# Side-chain swaps in a minibinder against phosphoenolpyruvate guanylyltransferase

The target is phosphoenolpyruvate guanylyltransferase from Actinomycetota.

Target sequence: MAAHDVGAVVPVKRLGYALGRLARTLDRPERRVLQSAMLGDVLAALAGSTRLGEIVVVTSDPRAGAVAESVGARTVPDHDPPQGINAAVSRGIDAIDAHSALVLVSDLPLITAADVDHLIAAAPDGDAAVLARSESGTGTNAMLLTPPDALVPQLGPDSLIHHCAQAAALGVPVEVVHHPGIALDVDTPEDLAELVRREPGGATGRALERLGIARGAAGAPG

Starting binder sequence: MKEDAIIFEKLMSQLENTDDPEEKIRLYRELKAVLRRMEEKTGFPSLNIVIDYFQRQEDELIKEMQ

Predicted complex (target, then binder):
Amino acid sequence: MAAHDVGAVVPVKRLGYALGRLARTLDRPERRVLQSAMLGDVLAALAGSTRLGEIVVVTSDPRAGAVAESVGARTVPDHDPPQGINAAVSRGIDAIDAHSALVLVSDLPLITAADVDHLIAAAPDGDAAVLARSESGTGTNAMLLTPPDALVPQLGPDSLIHHCAQAAALGVPVEVVHHPGIALDVDTPEDLAELVRREPGGATGRALERLGIARGAAGAPG
Amino acid sequence: MKEDAIIFEKLMSQLENTDDPEEKIRLYRELKAVLRRMEEKTGFPSLNIVIDYFQRQEDELIKEMQ
């Protein structure tokens, strides 16, 4: 697979309207800060890859669009009204012109450019899907699809299970991979606590400091 | 293959719509059986990850019922 034949697709909810399971811990402006920071680090990892052609962010939020443009990514409008993450991913896949699509969720603050390159390098020859599993082992945090429509996106609860079953039904070979930098998606208070323990760098690290919740912060609870 | 995928999705829908532990155990077993047929036809080792997941869910639920 040639390094420039992969297009990345990142679906992004309206800023401040993601991370709902953190609402008892972080208010909406605080969730917006964290969401935007994680998106920035995901996009920086993609932009740092030596194996990607283009990066498409699917969103209707101009603030997310501005983050995308800051790293040379292109925005594609989401549905209005939104029709869910899978519809957004499908729109992004339709917008790229590449041999493969790399679909990546935006709440992966530990991802690096090397993780992106390793995921792309895992692709077998021919039509296939490479699925990067979540920490729980049942979610899909990234998927590399060759061709880009090799699978219909089924992100959501138990998505790894659904994607594997779909691939089998279609005769599409699947490789399931685990990368520590991709496996932590930040959704729950437990995920946030783990993220804080990891002392992340980048925009996410700066956001945790700004929010007063970085590891060892004077304003941190307890 | 298409028939097994249809069966799989129907079983998943039924699993999502029941709270009855005995029905859940039956569904886990049926899901594993469908996935084993799909694995046999394709040889895709990734299906074993999914089969193992349902085995663990069944084992945990049986343990909770005791």

Every structure and binding effect here comes from computation rather than measurement.

## Ile49→Ser

What is the predicted effect of the binder swap Ile49→Ser on binding? Negative. Ile49, on helix 3, rests against the target's Val176. Serine is smaller and polar, so it probably gives up that hydrophobic contact, and the mutant cannot be placed reliably on the target. The starting design remains the parent sequence, the best so far and the basis for further swaps.

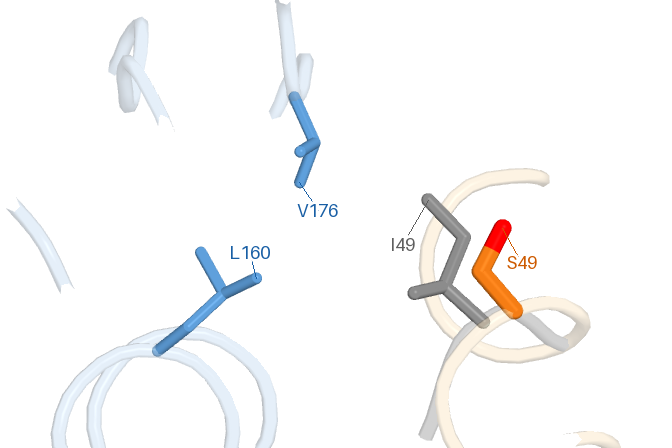
Ile49→Ser, with the old side chain in gray, the new one in orange, and target residues Leu160 and Val176 in blue. The close-ups each come from a single predicted structure, whose polar contacts are dashed; a bond that most other predictions lack is treated as absent in the text.

## Phe44→Leu

Would you classify the Phe44→Leu mutant as affinity-enhancing, affinity-reducing or neutral? Affinity-reducing, by prediction. From a binder loop, Phe44 lies across the target's Ala168, Gly171, Val172 and Pro173. The mutant has no trustworthy bound arrangement, perhaps because leucine, though hydrophobic, cannot cover this patch as a flat ring does. We keep Phe44.

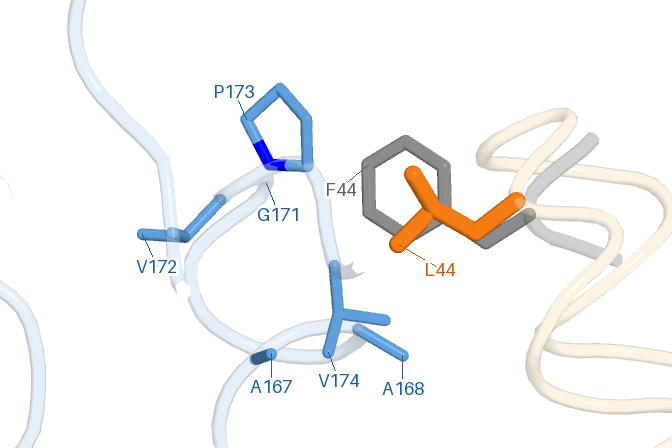
Phe44→Leu beside target residues Ala168, Gly171, Val172 and Pro173.

## Glu16→Gln

Does Glu16→Gln tend to improve or spoil predicted binding? It seems to do neither. Glu16, on the binder's helix 1, only grazes the target's His162, and glutamine finds no lasting partner. The negative charge here appears to matter little, and the parent sequence stands.

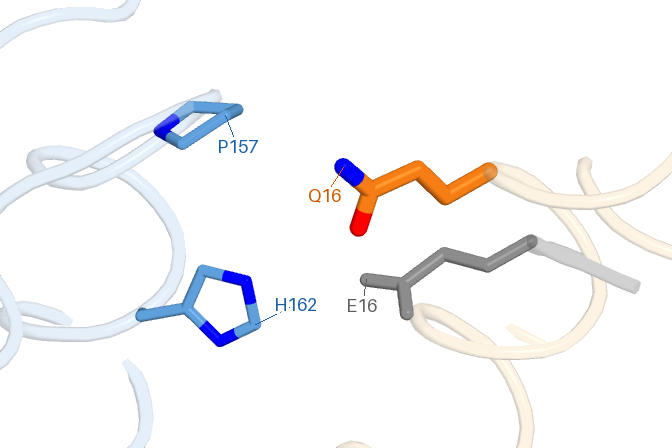
Glu16→Gln with the target's Pro157 and His162.

## Leu47→Phe

Is the Leu47→Phe mutant expected to bind less or more avidly than the parent sequence? Less avidly. Leu47, on the binder's helix 3, sits against the target's Ala168. A rigid, bulkier ring may crowd that close fit, although the mutant's placement is too uncertain to show it. Leucine stays.

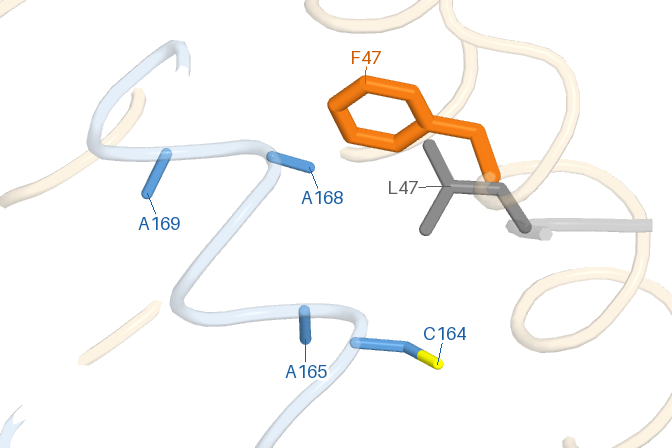
Leu47→Phe with target residues Cys164, Ala165, Ala168 and Ala169.

## Ala5→Gly

Consider Ala5→Gly. Does it raise, lower or preserve computed binding? It raises it. Ala5, on the binder's helix 1, just brushes the target's Ala169, and glycine does the same. The contacts do not explain the gain, and glycine usually makes a helix less stable. This mutant becomes the parent sequence.

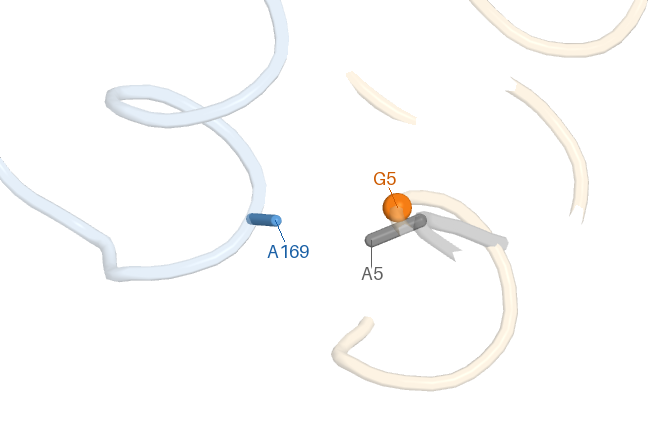
Ala5→Gly near the target's Ala169.

## Glu9→Arg

How would you sum up the predicted effect of Glu9→Arg on binding? Strongly negative. In the parent sequence, Glu9 on helix 1 hydrogen-bonds to the target's Gln154 and His162 and also leans on that histidine. Arginine replaces a negative hydrogen-bond acceptor with a longer, positive donor, which probably breaks this pairing. No convincing complex emerges, and Glu9 stays.

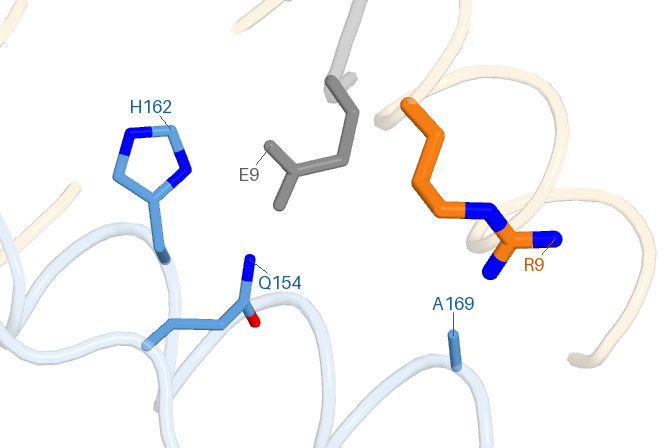
Glu9→Arg with target residues Gln154, His162 and Ala169.

## Glu9→Lys

Is the Glu9→Lys mutant affinity-enhancing, affinity-reducing or neutral? Sharply affinity-reducing, as modelled. Lysine is slimmer than arginine, but it too is positive and cannot accept hydrogen bonds from the target's Gln154 and His162. That shared limitation may be why the binder again finds no dependable position. The swap is dropped.

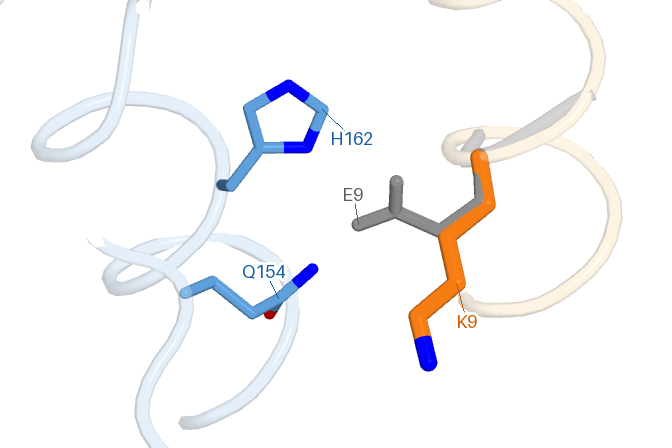
Glu9→Lys, laid onto the parent sequence's pose, with the target's Gln154 and His162.

## Phe44→Asp

Would you expect Phe44→Asp to improve or spoil binding? It is predicted to spoil it badly. The binder's loop phenylalanine now covers the target's Ala168 and the stretch from Gly171 to Val174. Aspartate is short and charged, likely a costly thing to bury against this largely nonpolar surface, and the mutant's docking is uncertain. Phe44 is retained.

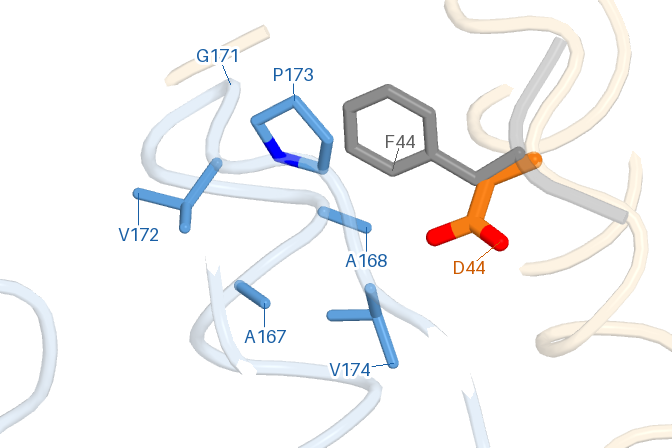
Phe44→Asp with the target's Ala168 and Gly171 through Val174.

## Phe8→Asn

Can you tell whether the Phe8→Asn mutant binds less or more avidly than the parent sequence? Far less avidly, by prediction. Phe8, on the binder's helix 1, presses against Ile161 and Ala165, a turn apart on a target helix. A small polar amide presumably cannot replace that hydrophobic cover, and no reliable binding mode appears. We keep Phe8.

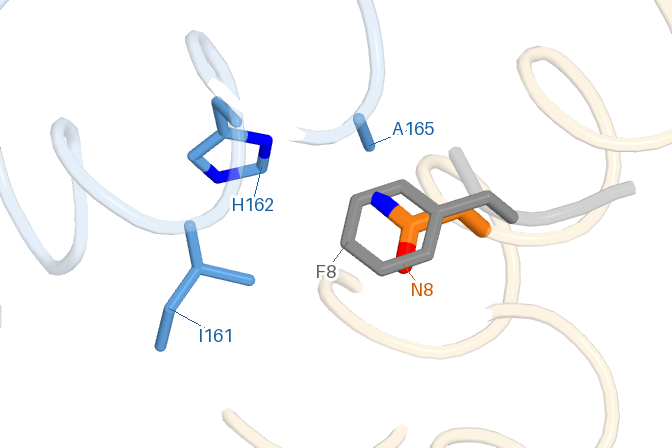
Phe8→Asn with target residues Ile161, His162 and Ala165.

## Tyr53→His

Consider Tyr53→His. Does it raise, lower or preserve predicted binding? It raises it greatly. Tyr53, on the binder's helix 3, meets the target's Thr138 and Ile161, and histidine keeps the same partners. Elsewhere, the binder's Leu47 loses contact with the target's Cys164. A smaller polar ring may suit this meeting of loop and helix, but the contacts do not account for so large a gain. His53 joins Gly5 in the parent sequence.

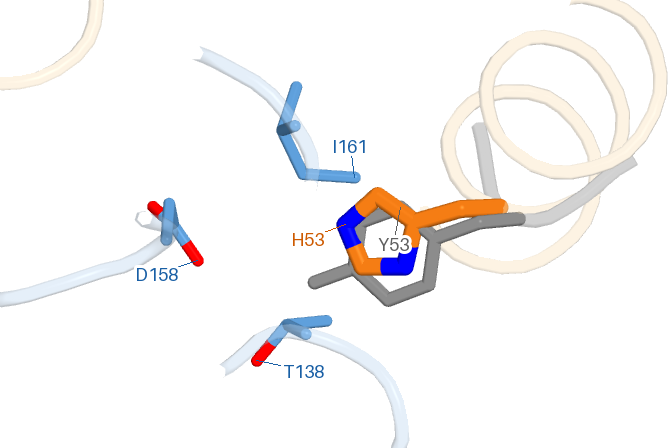
Tyr53→His with the target's Thr138, Asp158 and Ile161.

## Ser46→Thr

What is the computed effect of Ser46→Thr on binding? Negative. Ser46, on the binder's helix 3, contacts the target's Val174, while threonine reaches Glu175 and Val176 as well. Touching more need not mean fitting better: the branched side chain may crowd the target strand or strain its own helix. Serine stays.

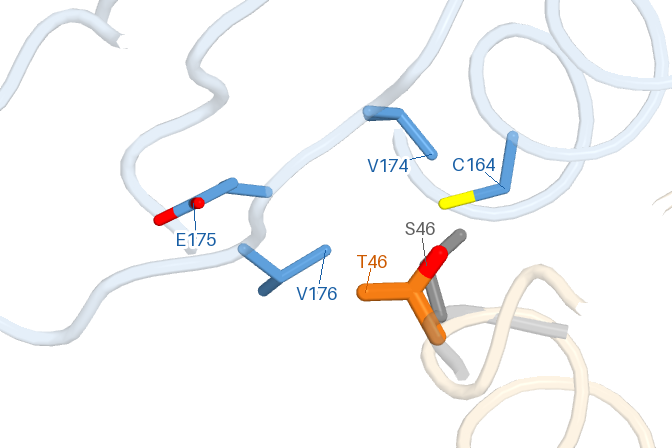
Ser46→Thr beside target residues Val174, Glu175 and Val176.

## Glu9→Thr

Should we class the Glu9→Thr mutant as affinity-enhancing, affinity-reducing or neutral? Strongly affinity-reducing, in the prediction. The hydrogen bonds to the target's Gln154 and His162 disappear, and threonine holds no stable contact. Elsewhere, the binder's Phe44 picks up the target's Val174, and its Ser46 hydrogen-bonds to the target backbone at Val174 and Val176, without making up the loss.

Since a neutral residue fails here as the positive ones do, the likely common cause is the loss of glutamate's bonds. Glu9 remains.

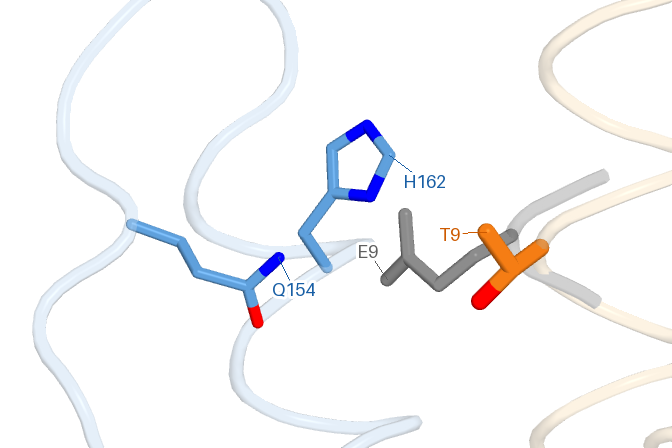
Glu9→Thr with the target's Gln154 and His162.

## Leu47→Tyr

Does Leu47→Tyr tend to improve or spoil modelled binding? It spoils it severely. Where the binder's leucine fits against the target's Ala168, tyrosine brings a ring and a hydroxyl, and the complex becomes uncertain. Taken with phenylalanine, this suggests too little room for an aromatic group, with a buried hydroxyl possibly adding to the cost. The parent sequence is unchanged.

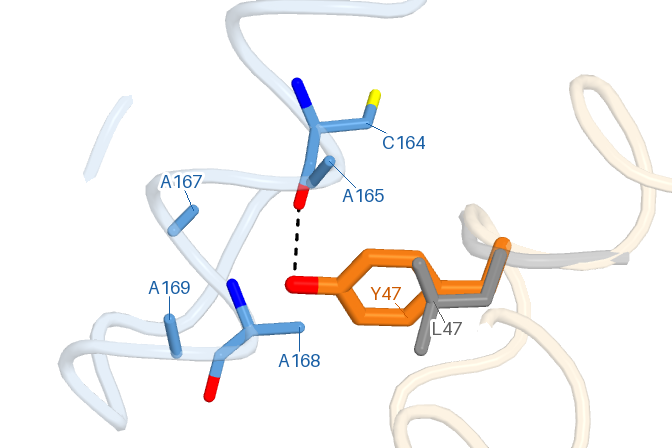
Leu47→Tyr with target residues Cys164, Ala165 and Ala167 through Ala169.

## Lys2→Leu

Is the Lys2→Leu mutant predicted to bind less or more avidly than the parent sequence? About equally avidly. Lys2, at the start of the binder's helix 1, skims the target's Ala169, and leucine skims both Ala169 and Leu170. Such glancing contact probably buries too little surface to matter, and the swap is not carried forward.

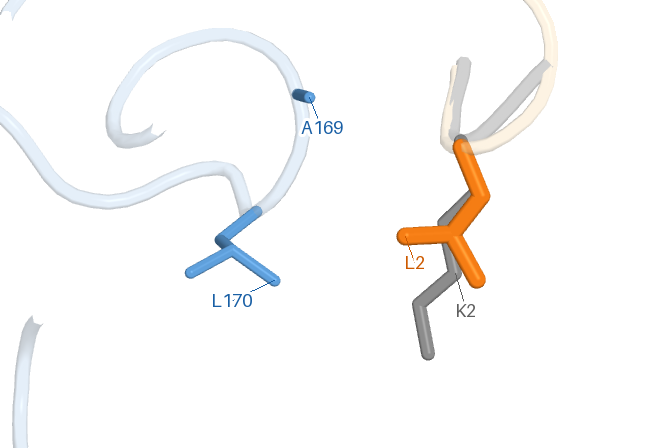
Lys2→Leu near the target's Ala169 and Leu170.

## Glu16→Tyr

Consider Glu16→Tyr. Does it raise, lower or preserve expected binding? It raises it. In the current parent sequence, Glu16 has no persistent target contact, whereas tyrosine hydrogen-bonds to the target's Asp158 and His162. Its longer reach plausibly supplies what glutamate and glutamine lack. The binder's Met38 loses touch with the target's Ala169 in this model, but Tyr16 enters the parent sequence.

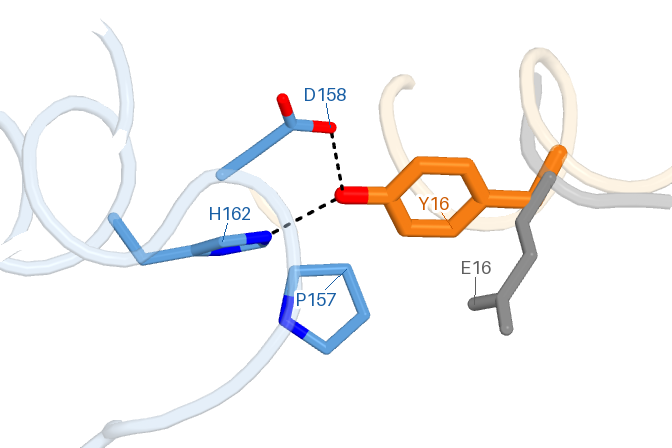
Glu16→Tyr with target residues Pro157, Asp158 and His162.

## Leu35→Ala

What, is the predicted effect of Leu35→Ala on binding? Positive. Leu35, on the binder's helix 2, hardly reaches the target's Ala165, and alanine makes no consistent contact. The binder's Val50 also parts from the target's Cys164. These losses do not explain the improvement, though less bulk might let the helices settle differently. Ala35 is carried forward.

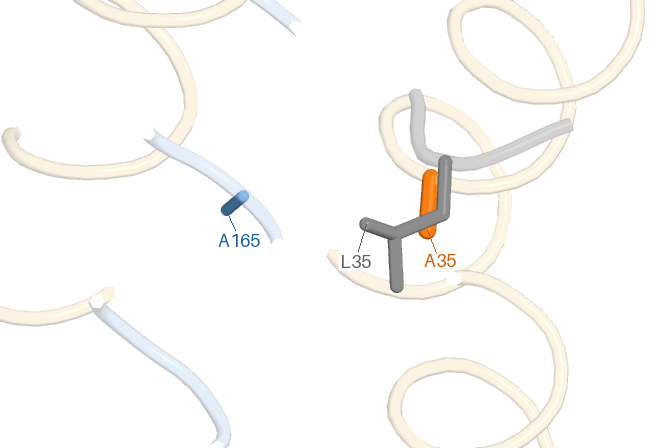
Leu35→Ala near the target's Ala165.

## Ser46→Ala

Would you call the Ser46→Ala mutant affinity-enhancing, affinity-reducing or neutral? Neutral, as computed. Alanine meets the target's Val174 as serine does, and the binder's Phe44 gains contact with that valine too. The hydroxyl seems dispensable, and the threonine result suggests that small size matters more. The parent sequence keeps Ser46.

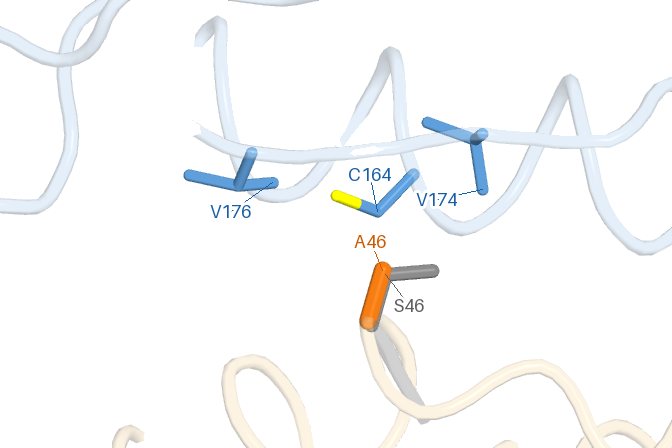
Ser46→Ala with target residues Cys164, Val174 and Val176.

## The resulting design and what the target wants

The best design carries Ala5→Gly, Glu16→Tyr, Leu35→Ala and Tyr53→His. It is predicted to bind far better than the starting design, and its interface is modelled with confidence.

Final binder sequence: MKEDGIIFEKLMSQLYNTDDPEEKIRLYRELKAVARRMEEKTGFPSLNIVIDHFQRQEDELIKEMQ

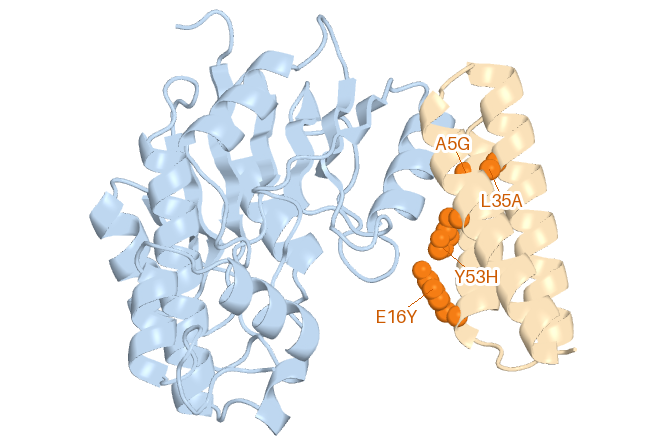
The whole final complex, with the target in pale blue, the binder in pale orange, and side chains that differ from the start as orange spheres.

What, then, does this target want? The predictions favor hydrophobic cover along its helix from Ile161 to Ala169 and over the adjoining loop and strand. On the binder, that means aromatic rings at Phe8 and Phe44 and aliphatic side chains at Leu47 and Ile49. The binder's Met12, Met38, Thr42, Val50 and Phe54 also line the interface, though no swap tests them.

Around the target's His162, the predictions favor hydrogen-bonding groups with enough reach: the binder's Glu9, which also engages the target's Gln154, and its Tyr16, which also engages the target's Asp158. They prefer histidine to tyrosine at binder position 53, and a small serine or alanine at position 46. Gly5 and Ala35 are favored too, for reasons the contacts leave open.

On the binder, the predictions argue against positive or short side chains at position 9, small polar ones at 8, 44 and 49, leucine in place of the ring at 44, branching at 46, and aromatic bulk at 47.